Tuning a helical minibinder against ribosomal protein uS9c

The target is uS9c, a protein of the chloroplast ribosome's small subunit.

Target sequence: MSITPIFGHGVGRRKSAIAQVQIVSGTGRLIINQQSGISYLQENPASILSIQSPLDFLDLQQKYDTIVHVEGGGIIGQAAAIQLGLARALCQMETSYRPLLKQKGYLTRDSREKERRKYGLKKARKAPQYSKR

The starting binder, 78 residues long: DEIEEDNKFYLKVADRSYRKAKEILKKAKTEKVRKFAREVIAFAKKGRKQILEHMKKGEPADEIIFYVRKFYYDLKAQ

Folding the sequences together gives this model.
Amino acid sequence: MSITPIFGHGVGRRKSAIAQVQIVSGTGRLIINQQSGISYLQENPASILSIQSPLDFLDLQQKYDTIVHVEGGGIIGQAAAIQLGLARALCQMETSYRPLLKQKGYLTRDSREKERRKYGLKKARKAPQYSKR
Amino acid sequence: DEIEEDNKFYLKVADRSYRKAKEILKKAKTEKVRKFAREVIAFAKKGRKQILEHMKKGEPADEIIFYVRKFYYDLKAQ
């Protein structure tokens, strides 16, 4: 397909499921594994609503398309992985979303175990690795 | 912790992407696709090493696995 600018990206994991999420300009479409989200999930709308709830919370649902590649686990685990990946992608796109998404619980894996370690500093990543190619 | 668990899983995913890219290389019909497949394979190998370095430091490897998977899917779409 044509190259589309990626506004944000993130990875989510739930048990054996991994989801790779990209946010691009669009009209609110959800594409999972090159299928519409509705076709891919084949389940009731709860999974689709769950996946898209971070966008709804931020009132961004109709501004962006969400492109997902997911594998592993079952559909419920995949939906959870996608939701986490989407929330992380939103934080990567705009850092001011992070406190809001964290407060709502979109950045956790449903565990009540909060991070106990002091984060203090995000040790900055070095330059992106693509410079090596 | 969650970072360590994620990174261990990402390592497995990177290995899978590497194997699948090698399968694409074996079946490729054009030199353009073969060249791209070799680049993706090399990137996945480098990504595996970088994930291991992050595991040693306790740092998340999410960005590494994202690009490993992105390049694999770009290759697969050829």
């Amino acid at each position: 397909m044509s190259i589309t600018p990626i506004f944000g990206h993130g990875v989510g994991r739930r048990k054996s499921a991994i989801a790779q999420v990209q946010i691009v300009s669009g009209t609110g479409r959800l594409i999972i594994n090159q299928q519409s989200g509705i076709s891919y999930l084949q389940e009731n709308p709860a999974s689709i609503l769950s996946i898209q709830s971070p966008l709804d919370f931020l009132d961004l649902q109709q501004k962006y398309d969400t492109i997902v590649h997911v594998e592993g686990g079952g559909i419920i685990g995949q939906a959870a992985a996608i939701q986490l990946g989407l929330a992380r992608a939103l934080c990567q796109m705009e850092t001011s979303y992070r406190p809001l998404l964290k407060q709502k619980g979109y950045l956790t894996r449903d565990s009540r175990e909060k991070e106990r370690r002091k984060y203090g500093l995000k040790k900055a990543r070095k330059a992106p690795q693509y410079s090596k190619r | 912790d969650e970072i360590e668990e994620d990174n261990k899983f990402y390592l497995k995913v990177a290995d899978r992407s590497y194997r699948k890219a090698k399968e694409i290389l074996k079946k490729a019909k054009t030199e353009k696709v073969r060249k791209f497949a070799r680049e993706v394979i090399a990137f996945a190998k480098k990504g595996r090493k970088q994930i291991l370095e992050h595991m040693k430091k306790g740092e998340p490897a999410d960005e590494i696995i994202f690009y490993v998977r992105k390049f694999y899917y770009d290759l697969k779409a050829q």

The site is mostly beta strand. On the target, it includes the hydrophobic Val11 and Ile18, the polar His9, Gln20, Gln22 and His69, and the charged Arg13, Glu71, Arg88 and Arg109. The binder faces it with helices 1 and 3. All structures and binding effects here are computed predictions rather than lab measurements. Each round mutates the baseline, meaning the best design so far.

1. The binder's Phe9, on helix 1, rests against the target's Arg13, Ser16 and Ile18. True or false: would F9T boost predicted affinity? False; it stays level, and the baseline stands. Thr9 reaches only Arg13, which suggests that the ring's other contacts are dispensable here.

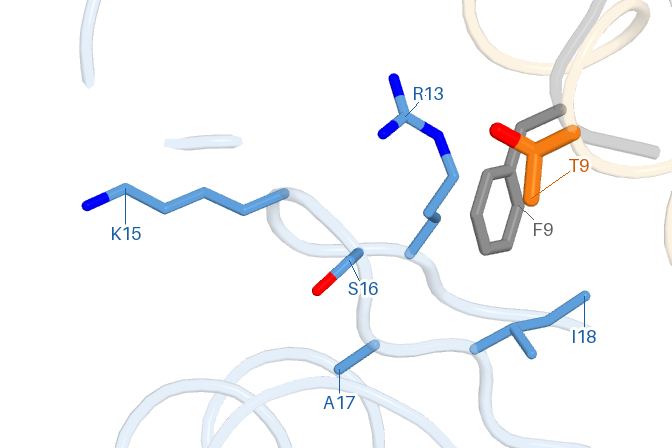
F9T beside the target's Arg13, Ser16 and Ile18, with the old side chain gray, the new one orange and target residues blue. These views use one predicted model apiece and draw its polar contacts as dashes; only those that persist from model to model count as bonds in the text.

2. The binder's Ala44, on helix 2, has no lasting target contact, while Tyr67, on helix 3, grazes the target's His9. Does A44I/Y67W improve predicted binding? Yes, it goes up, and both mutations enter the baseline. Trp67 lies against His9, and Ile44 stays off the interface. The larger ring may cover the histidine better, or isoleucine may firm up the binder's fold; their effects can't be separated.

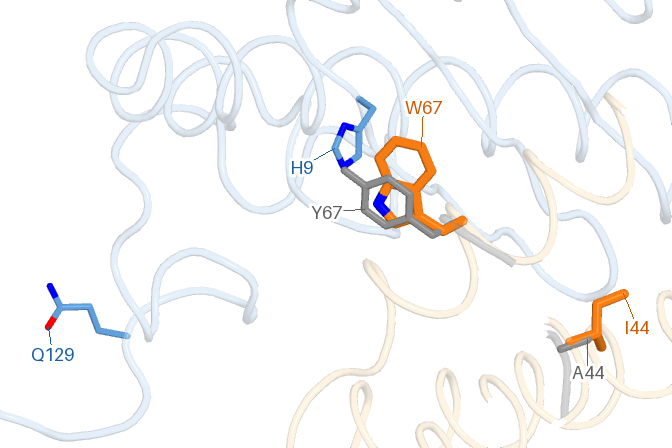
A44I/Y67W, with the target's His9 and Gln129.

3. The binder's Asp6 forms salt bridges with the target's Arg13 and Arg109, and its Phe66 sits against His9, Val11, Gln20 and Gln22. After D6Y/F66H, is the binder predicted to attach better? No, far less well, and the pair is dropped. The model can't place this variant reliably, so its contacts are unknown. Losing a negative charge, making a hydrophobic ring polar, or both could be responsible.

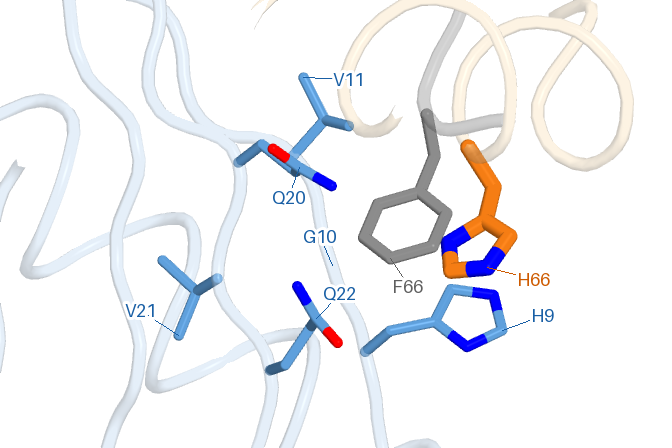
F66H laid onto the earlier design's pose, near the target's His9, Val11, Gln20 and Gln22.

4. Met55, on the binder's helix 2, makes no regular contact with the target. Is it true that M55L raises computed affinity? False; it stays level, so methionine remains. Leu55 is also off the interface, and trading one hydrophobic side chain for another seems to matter little here.

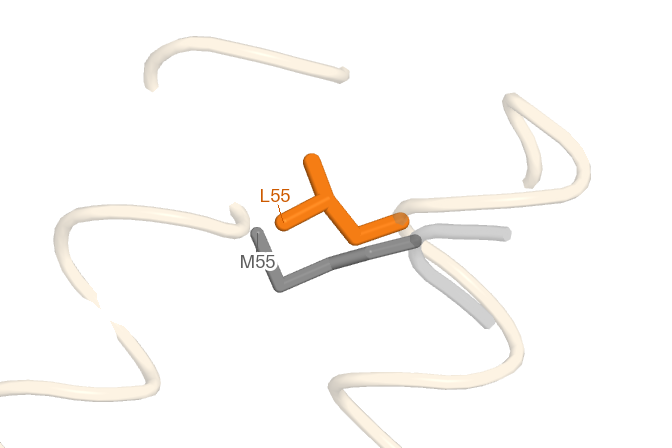
M55L, with no target residue near enough to draw.

5. The binder's Leu52, on helix 2, is clear of the target, while Trp67 leans on the target's His9. Does L52K/W67Y make for better predicted binding? No, it is much worse, and the baseline holds. Tyr67 only brushes His9 again, and Lys52 finds no target partner. Besides giving up the tryptophan contact, the variant puts a charge where leucine may support the fold.

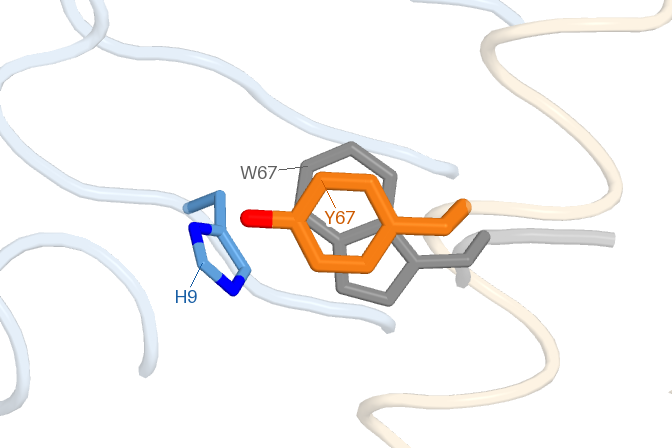
W67Y next to the target's His9.

6. The binder's Glu2 pairs with the target's Arg109, and Phe66 covers the patch around Val11. Can you say whether E2Q/F66L attaches better in the model? No, it attaches far less well and is set aside, with no trustworthy bound structure. Glutamine lacks the charge for a salt bridge, and leucine lacks phenylalanine's broad, flat face. Either loss could matter.

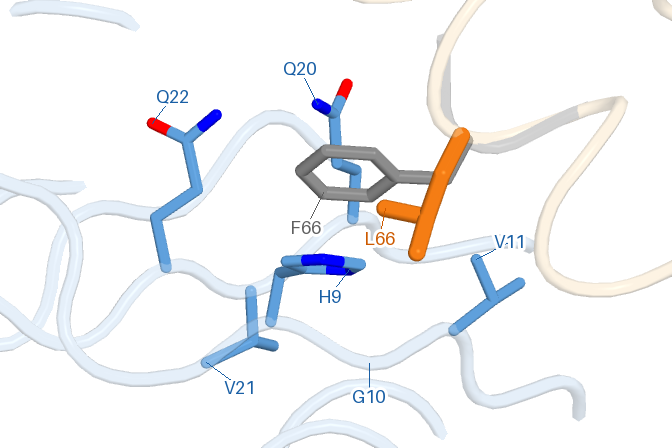
F66L among the target's His9, Val11, Gln20 and Gln22.

7. Glu63, on the binder's helix 3, lies against the target's His9 and hydrogen-bonds to it. True or false: does E63I lift predicted affinity? False; it falls sharply, and glutamate stays. The binder's placement becomes uncertain from this mutation alone. Isoleucine's side chain cannot hydrogen-bond, so the likely lesson is that His9 needs a polar partner here.

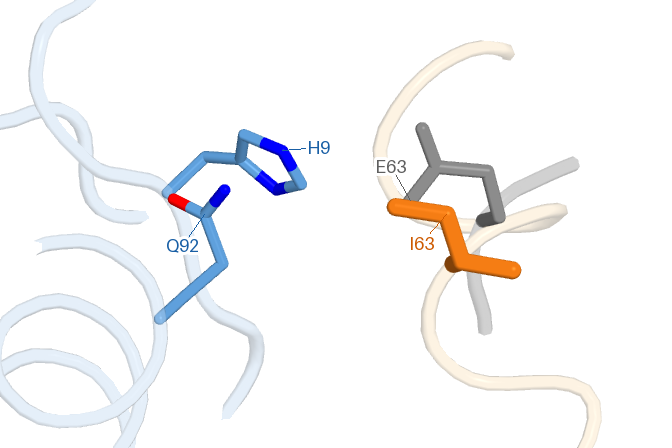
E63I near the target's His9 and Gln92.

8. The binder's Tyr10 rests on the target's Val11 and Ile18, and Phe66 shares Val11 with it. Does Y10H/F66L improve modelled binding? No, it gets much worse, and neither mutation is kept. Again the model offers no dependable arrangement. Both side chains shrink, which may leave the target's hydrophobic patch poorly covered. F66L now appears in two large losses, though never by itself.

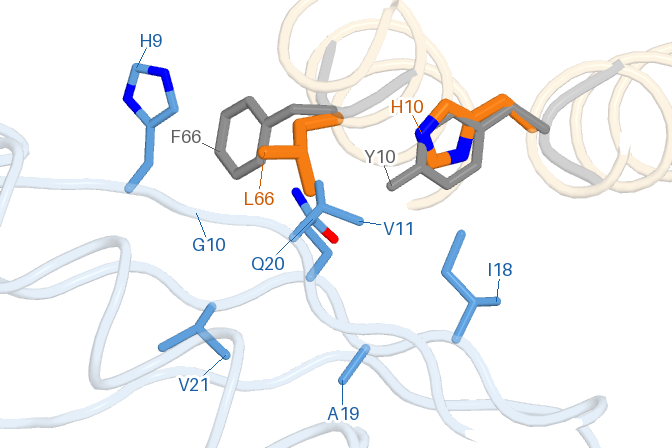
Y10H/F66L laid onto the earlier design's pose, by the target's His9, Val11, Ile18 and Gln20.

9. Back on helix 1, the binder's Phe9 spans the target's Arg13, Ser16 and Ile18. With F9S, is the binder expected to attach better? No, less well, so phenylalanine stays. Ser9 touches only Arg13, just as threonine did without penalty, so the contacts don't explain the difference. Perhaps threonine's extra methyl group preserves a little useful bulk.

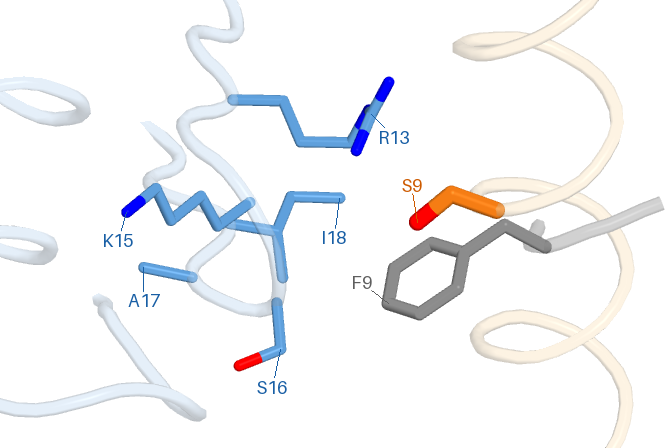
F9S beside the target's Arg13, Ser16 and Ile18.

10. The binder's Glu2 has its salt bridge to the target's Arg109, while Glu5 only skims Arg13 in this baseline. Is it true that E2D/E5A boosts predicted affinity? False; it stays level, and the baseline is unchanged. The shorter Asp2 hardly reaches Arg109, and Ala5 remains marginal. These glutamates look optional, possibly because the binder's Asp6 already pairs with both arginines.

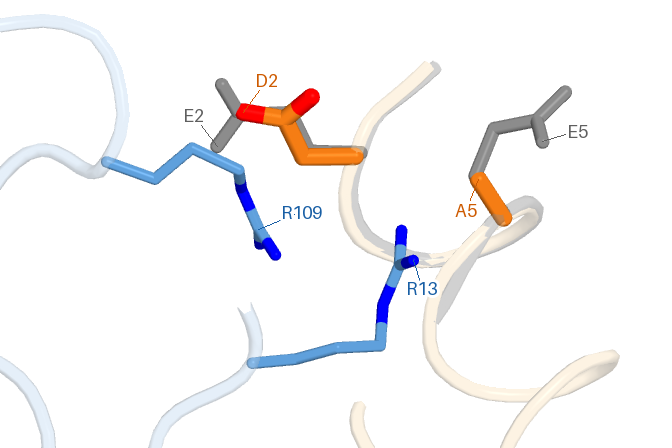
E2D/E5A with the target's Arg13 and Arg109.

11. That same Asp6 bridges the target's Arg13 and Arg109 from helix 1. Does D6Y alone improve predicted binding? No, it is far worse and is discarded. The model cannot settle on a binding mode, probably because a bulky neutral ring is a poor substitute for a carboxylate between two positive charges. This mutation could account for round 3 by itself, leaving the effect of F66H unknown.

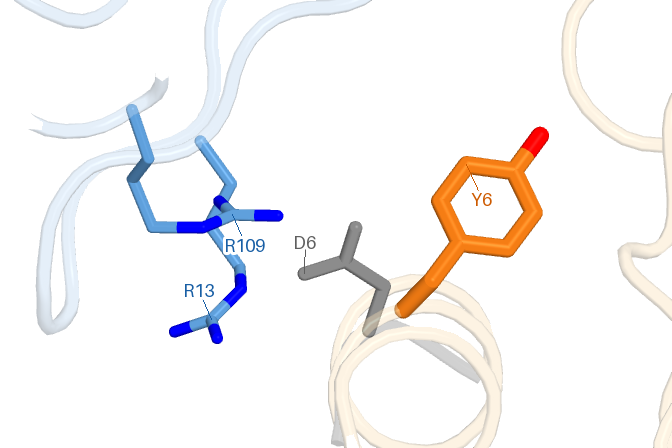
D6Y laid onto the earlier design's pose, near the target's Arg13 and Arg109.

12. The binder's Phe9 contacts the target's Arg13, Ser16 and Ile18, and Lys70, on helix 3, lies against Gln22. Would you expect F9Y/K70Y to attach better? No, it is predicted to attach less well, and the baseline stays. Yet Tyr9 keeps the old contacts and adds a hydrogen bond to the backbone of Ser16, while Tyr70 touches the target's Ile6 as well as Gln22. These added contacts offer no explanation for the decline.

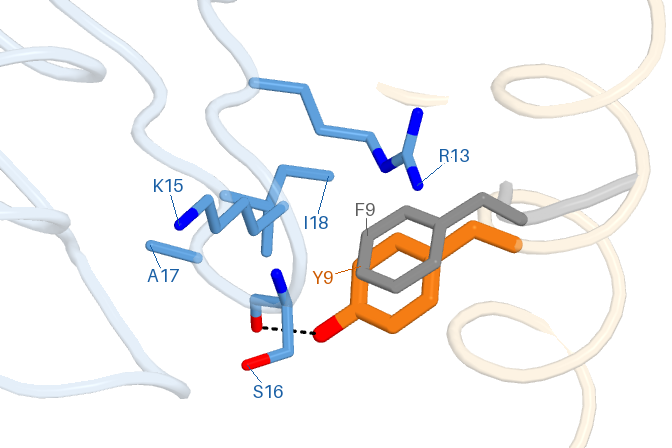
F9Y alongside the target's Arg13, Ser16 and Ile18.

13. The binder's Asp6 holds the target's Arg13 and Arg109, and its Arg69, on helix 3, forms a salt bridge with Glu71. True or false: would D6P/R69Y raise computed affinity? False; it drops steeply, and the pair is rejected. No reliable complex emerges. Proline removes the charge at position 6 and may distort helix 1, so the loss says little about Tyr69 itself.

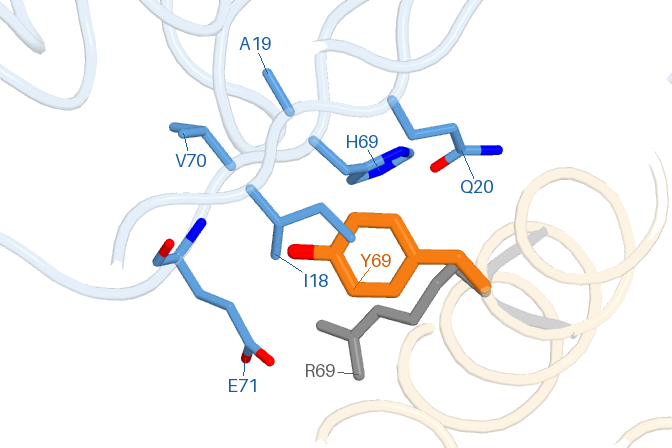
R69Y laid onto the earlier design's pose, by the target's Ile18, Gln20, His69 and Glu71.

14. The binder's Lys20, on helix 1, only just reaches the target's Glu71, and Gly47, on helix 2, is off the interface. Does K20R/G47S help predicted binding? Yes, it goes up, and both mutations join the baseline. Arg20 makes a salt bridge with Glu71, and the binder's Arg69 now rests against the target's Gln20. Arginine's longer reach is a plausible cause, though Ser47, still away from the target, might help by stiffening its helix.

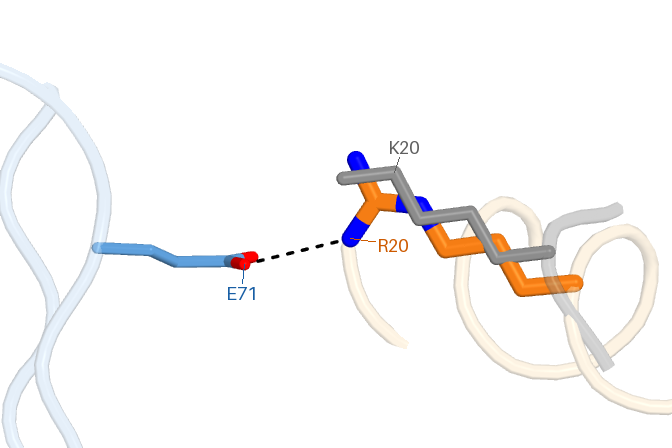
K20R and the target's Glu71.

15. The binder's Phe66 lies across the target's His9, Val11, Gln20 and Gln22, with Lys70 also against Gln22. After F66Y/K70E, does the binder attach better in the model? No, far less well, so neither is carried forward. Tyr66 keeps the ring's contacts and hydrogen-bonds to Gln22, Glu70 hydrogen-bonds to Gln20 and Gln22, and the binder's Arg69 loses touch with Gln20. The new bonds may not repay the cost of pulling polar groups out of water, but which mutation hurts is unclear.

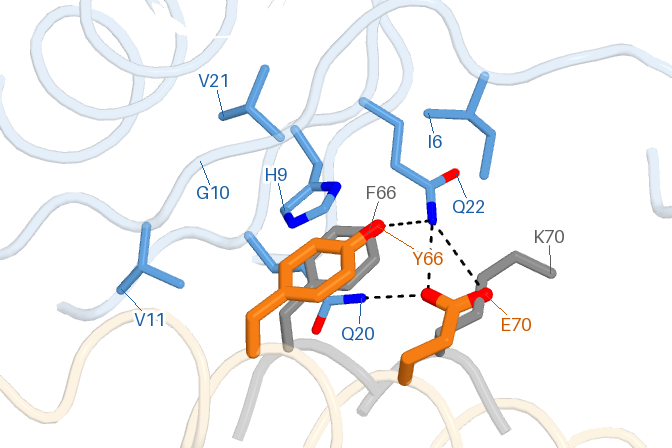
F66Y/K70E with the target's His9, Val11, Gln20 and Gln22.

16. The binder's Arg69 touches the target's Gln20 and forms a salt bridge with Glu71. Is it true that R69M boosts predicted affinity? True, it rises greatly, and this becomes the baseline. Met69 nestles against the target's Ile18, Gln20 and Glu71. Nearby, the binder's Lys70 gains contact with Ile6, and its Tyr73 hydrogen-bonds to Glu71. With the binder's Arg16 and Arg20 already paired to that glutamate, a flexible hydrophobic side chain probably offers more than another positive charge.

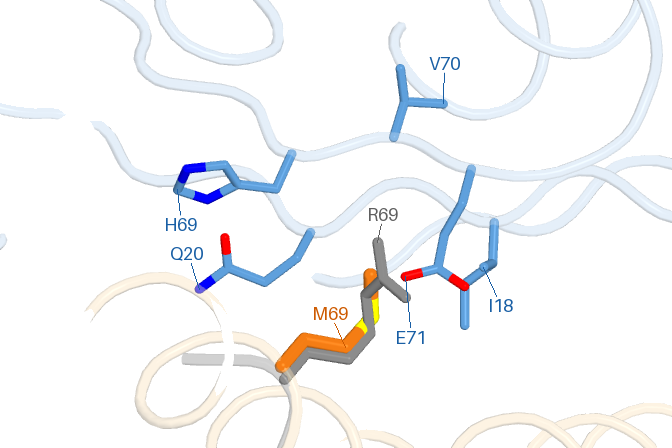
R69M among the target's Ile18, Gln20, His69 and Glu71.

17. The binder's Glu2 lies along the target's Arg109 in a salt bridge, while Tyr73 rests on the target's His69 and hydrogen-bonds to Glu71. Does E2W/Y73N improve computed binding? No, it gets worse, and the baseline holds. Trp2 and Asn73 still touch Arg109 and His69 respectively, but both polar links vanish, as does Met69's contact with Glu71. Since round 10 tolerated losing the Glu2 bridge, shortening Tyr73 is the likelier cause, though this is not tested alone.

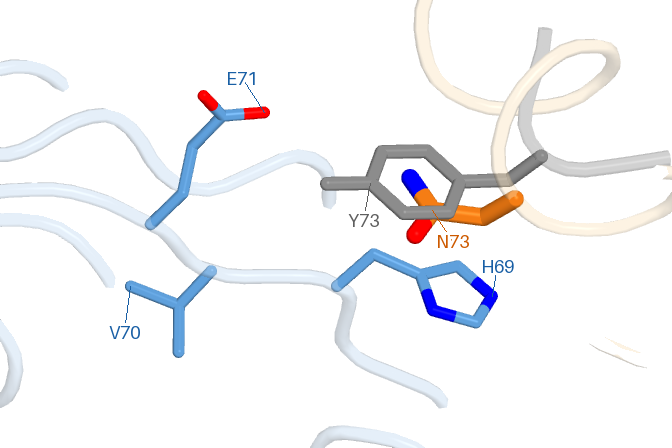
Y73N near the target's His69, Val70 and Glu71.

18. The binder's Arg16 pairs with the target's Glu71, and Ile65, on helix 3, presses against Val11. Is R16Y/I65M predicted to attach better? No, far less well, and it is dropped. Tyr16 merely grazes Glu71, and Met65 makes only glancing contact with Val11 and Ile18. The binder's Arg20 and Met69 also lose their links to Glu71, and Lys70 leaves Gln22. The interface appears to loosen broadly, and either mutation could be the trigger.

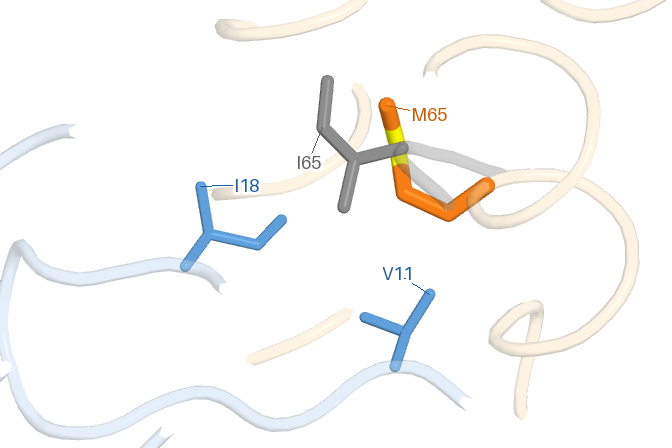
I65M beside the target's Val11 and Ile18.

The best design comes from round 16. It carries K20R/A44I/G47S/Y67W/R69M and is predicted to bind far better than the start, with a confidently modelled interface.

Final sequence: DEIEEDNKFYLKVADRSYRRAKEILKKAKTEKVRKFAREVIAFIKKSRKQILEHMKKGEPADEIIFWVMKFYYDLKAQ

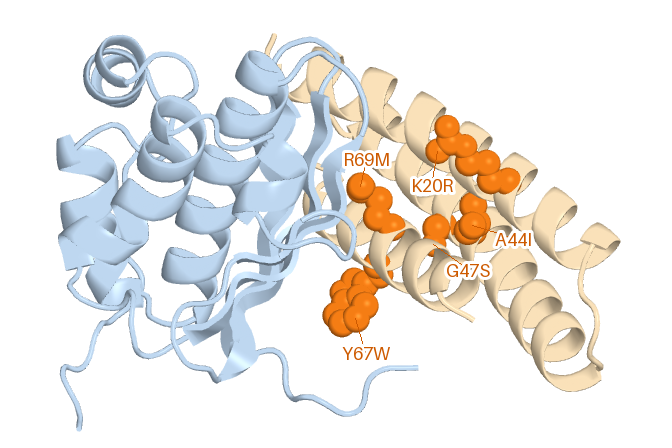
The final complex, with the target pale blue, the binder pale orange and side chains that differ from the start as orange spheres.

So what does this target want? The predictions favor hydrophobic cover over its Val11 and Ile18, supplied by the binder's Tyr10, Val13, Ile65, Phe66 and Met69. Methionine at 69 is the clearest single gain. Every variant that replaces Phe66 fares much worse, although each carries a second mutation. Binder position 9 accepts phenylalanine or threonine more readily than serine.

Around that center, the predictions favor well-matched polar partners. The strongest cases are the binder's Asp6, for the target's Arg13 and Arg109, and Glu63, for His9. The best design also meets the target's Glu71 with Arg16, Arg20 and Tyr73, and its Arg88 with Asp62, a position left untested. Trp67 belongs to a favorable pair, while Glu2, Glu5 and Met55 tolerate the modest changes tried.

The predictions argue against removing the acids at binder positions 6 and 63 and, more tentatively, against shrinking the interface's aromatic rings at 10, 66 and 73 or putting a charge at 52. They also caution against chasing extra hydrogen bonds, which can accompany weaker predicted binding.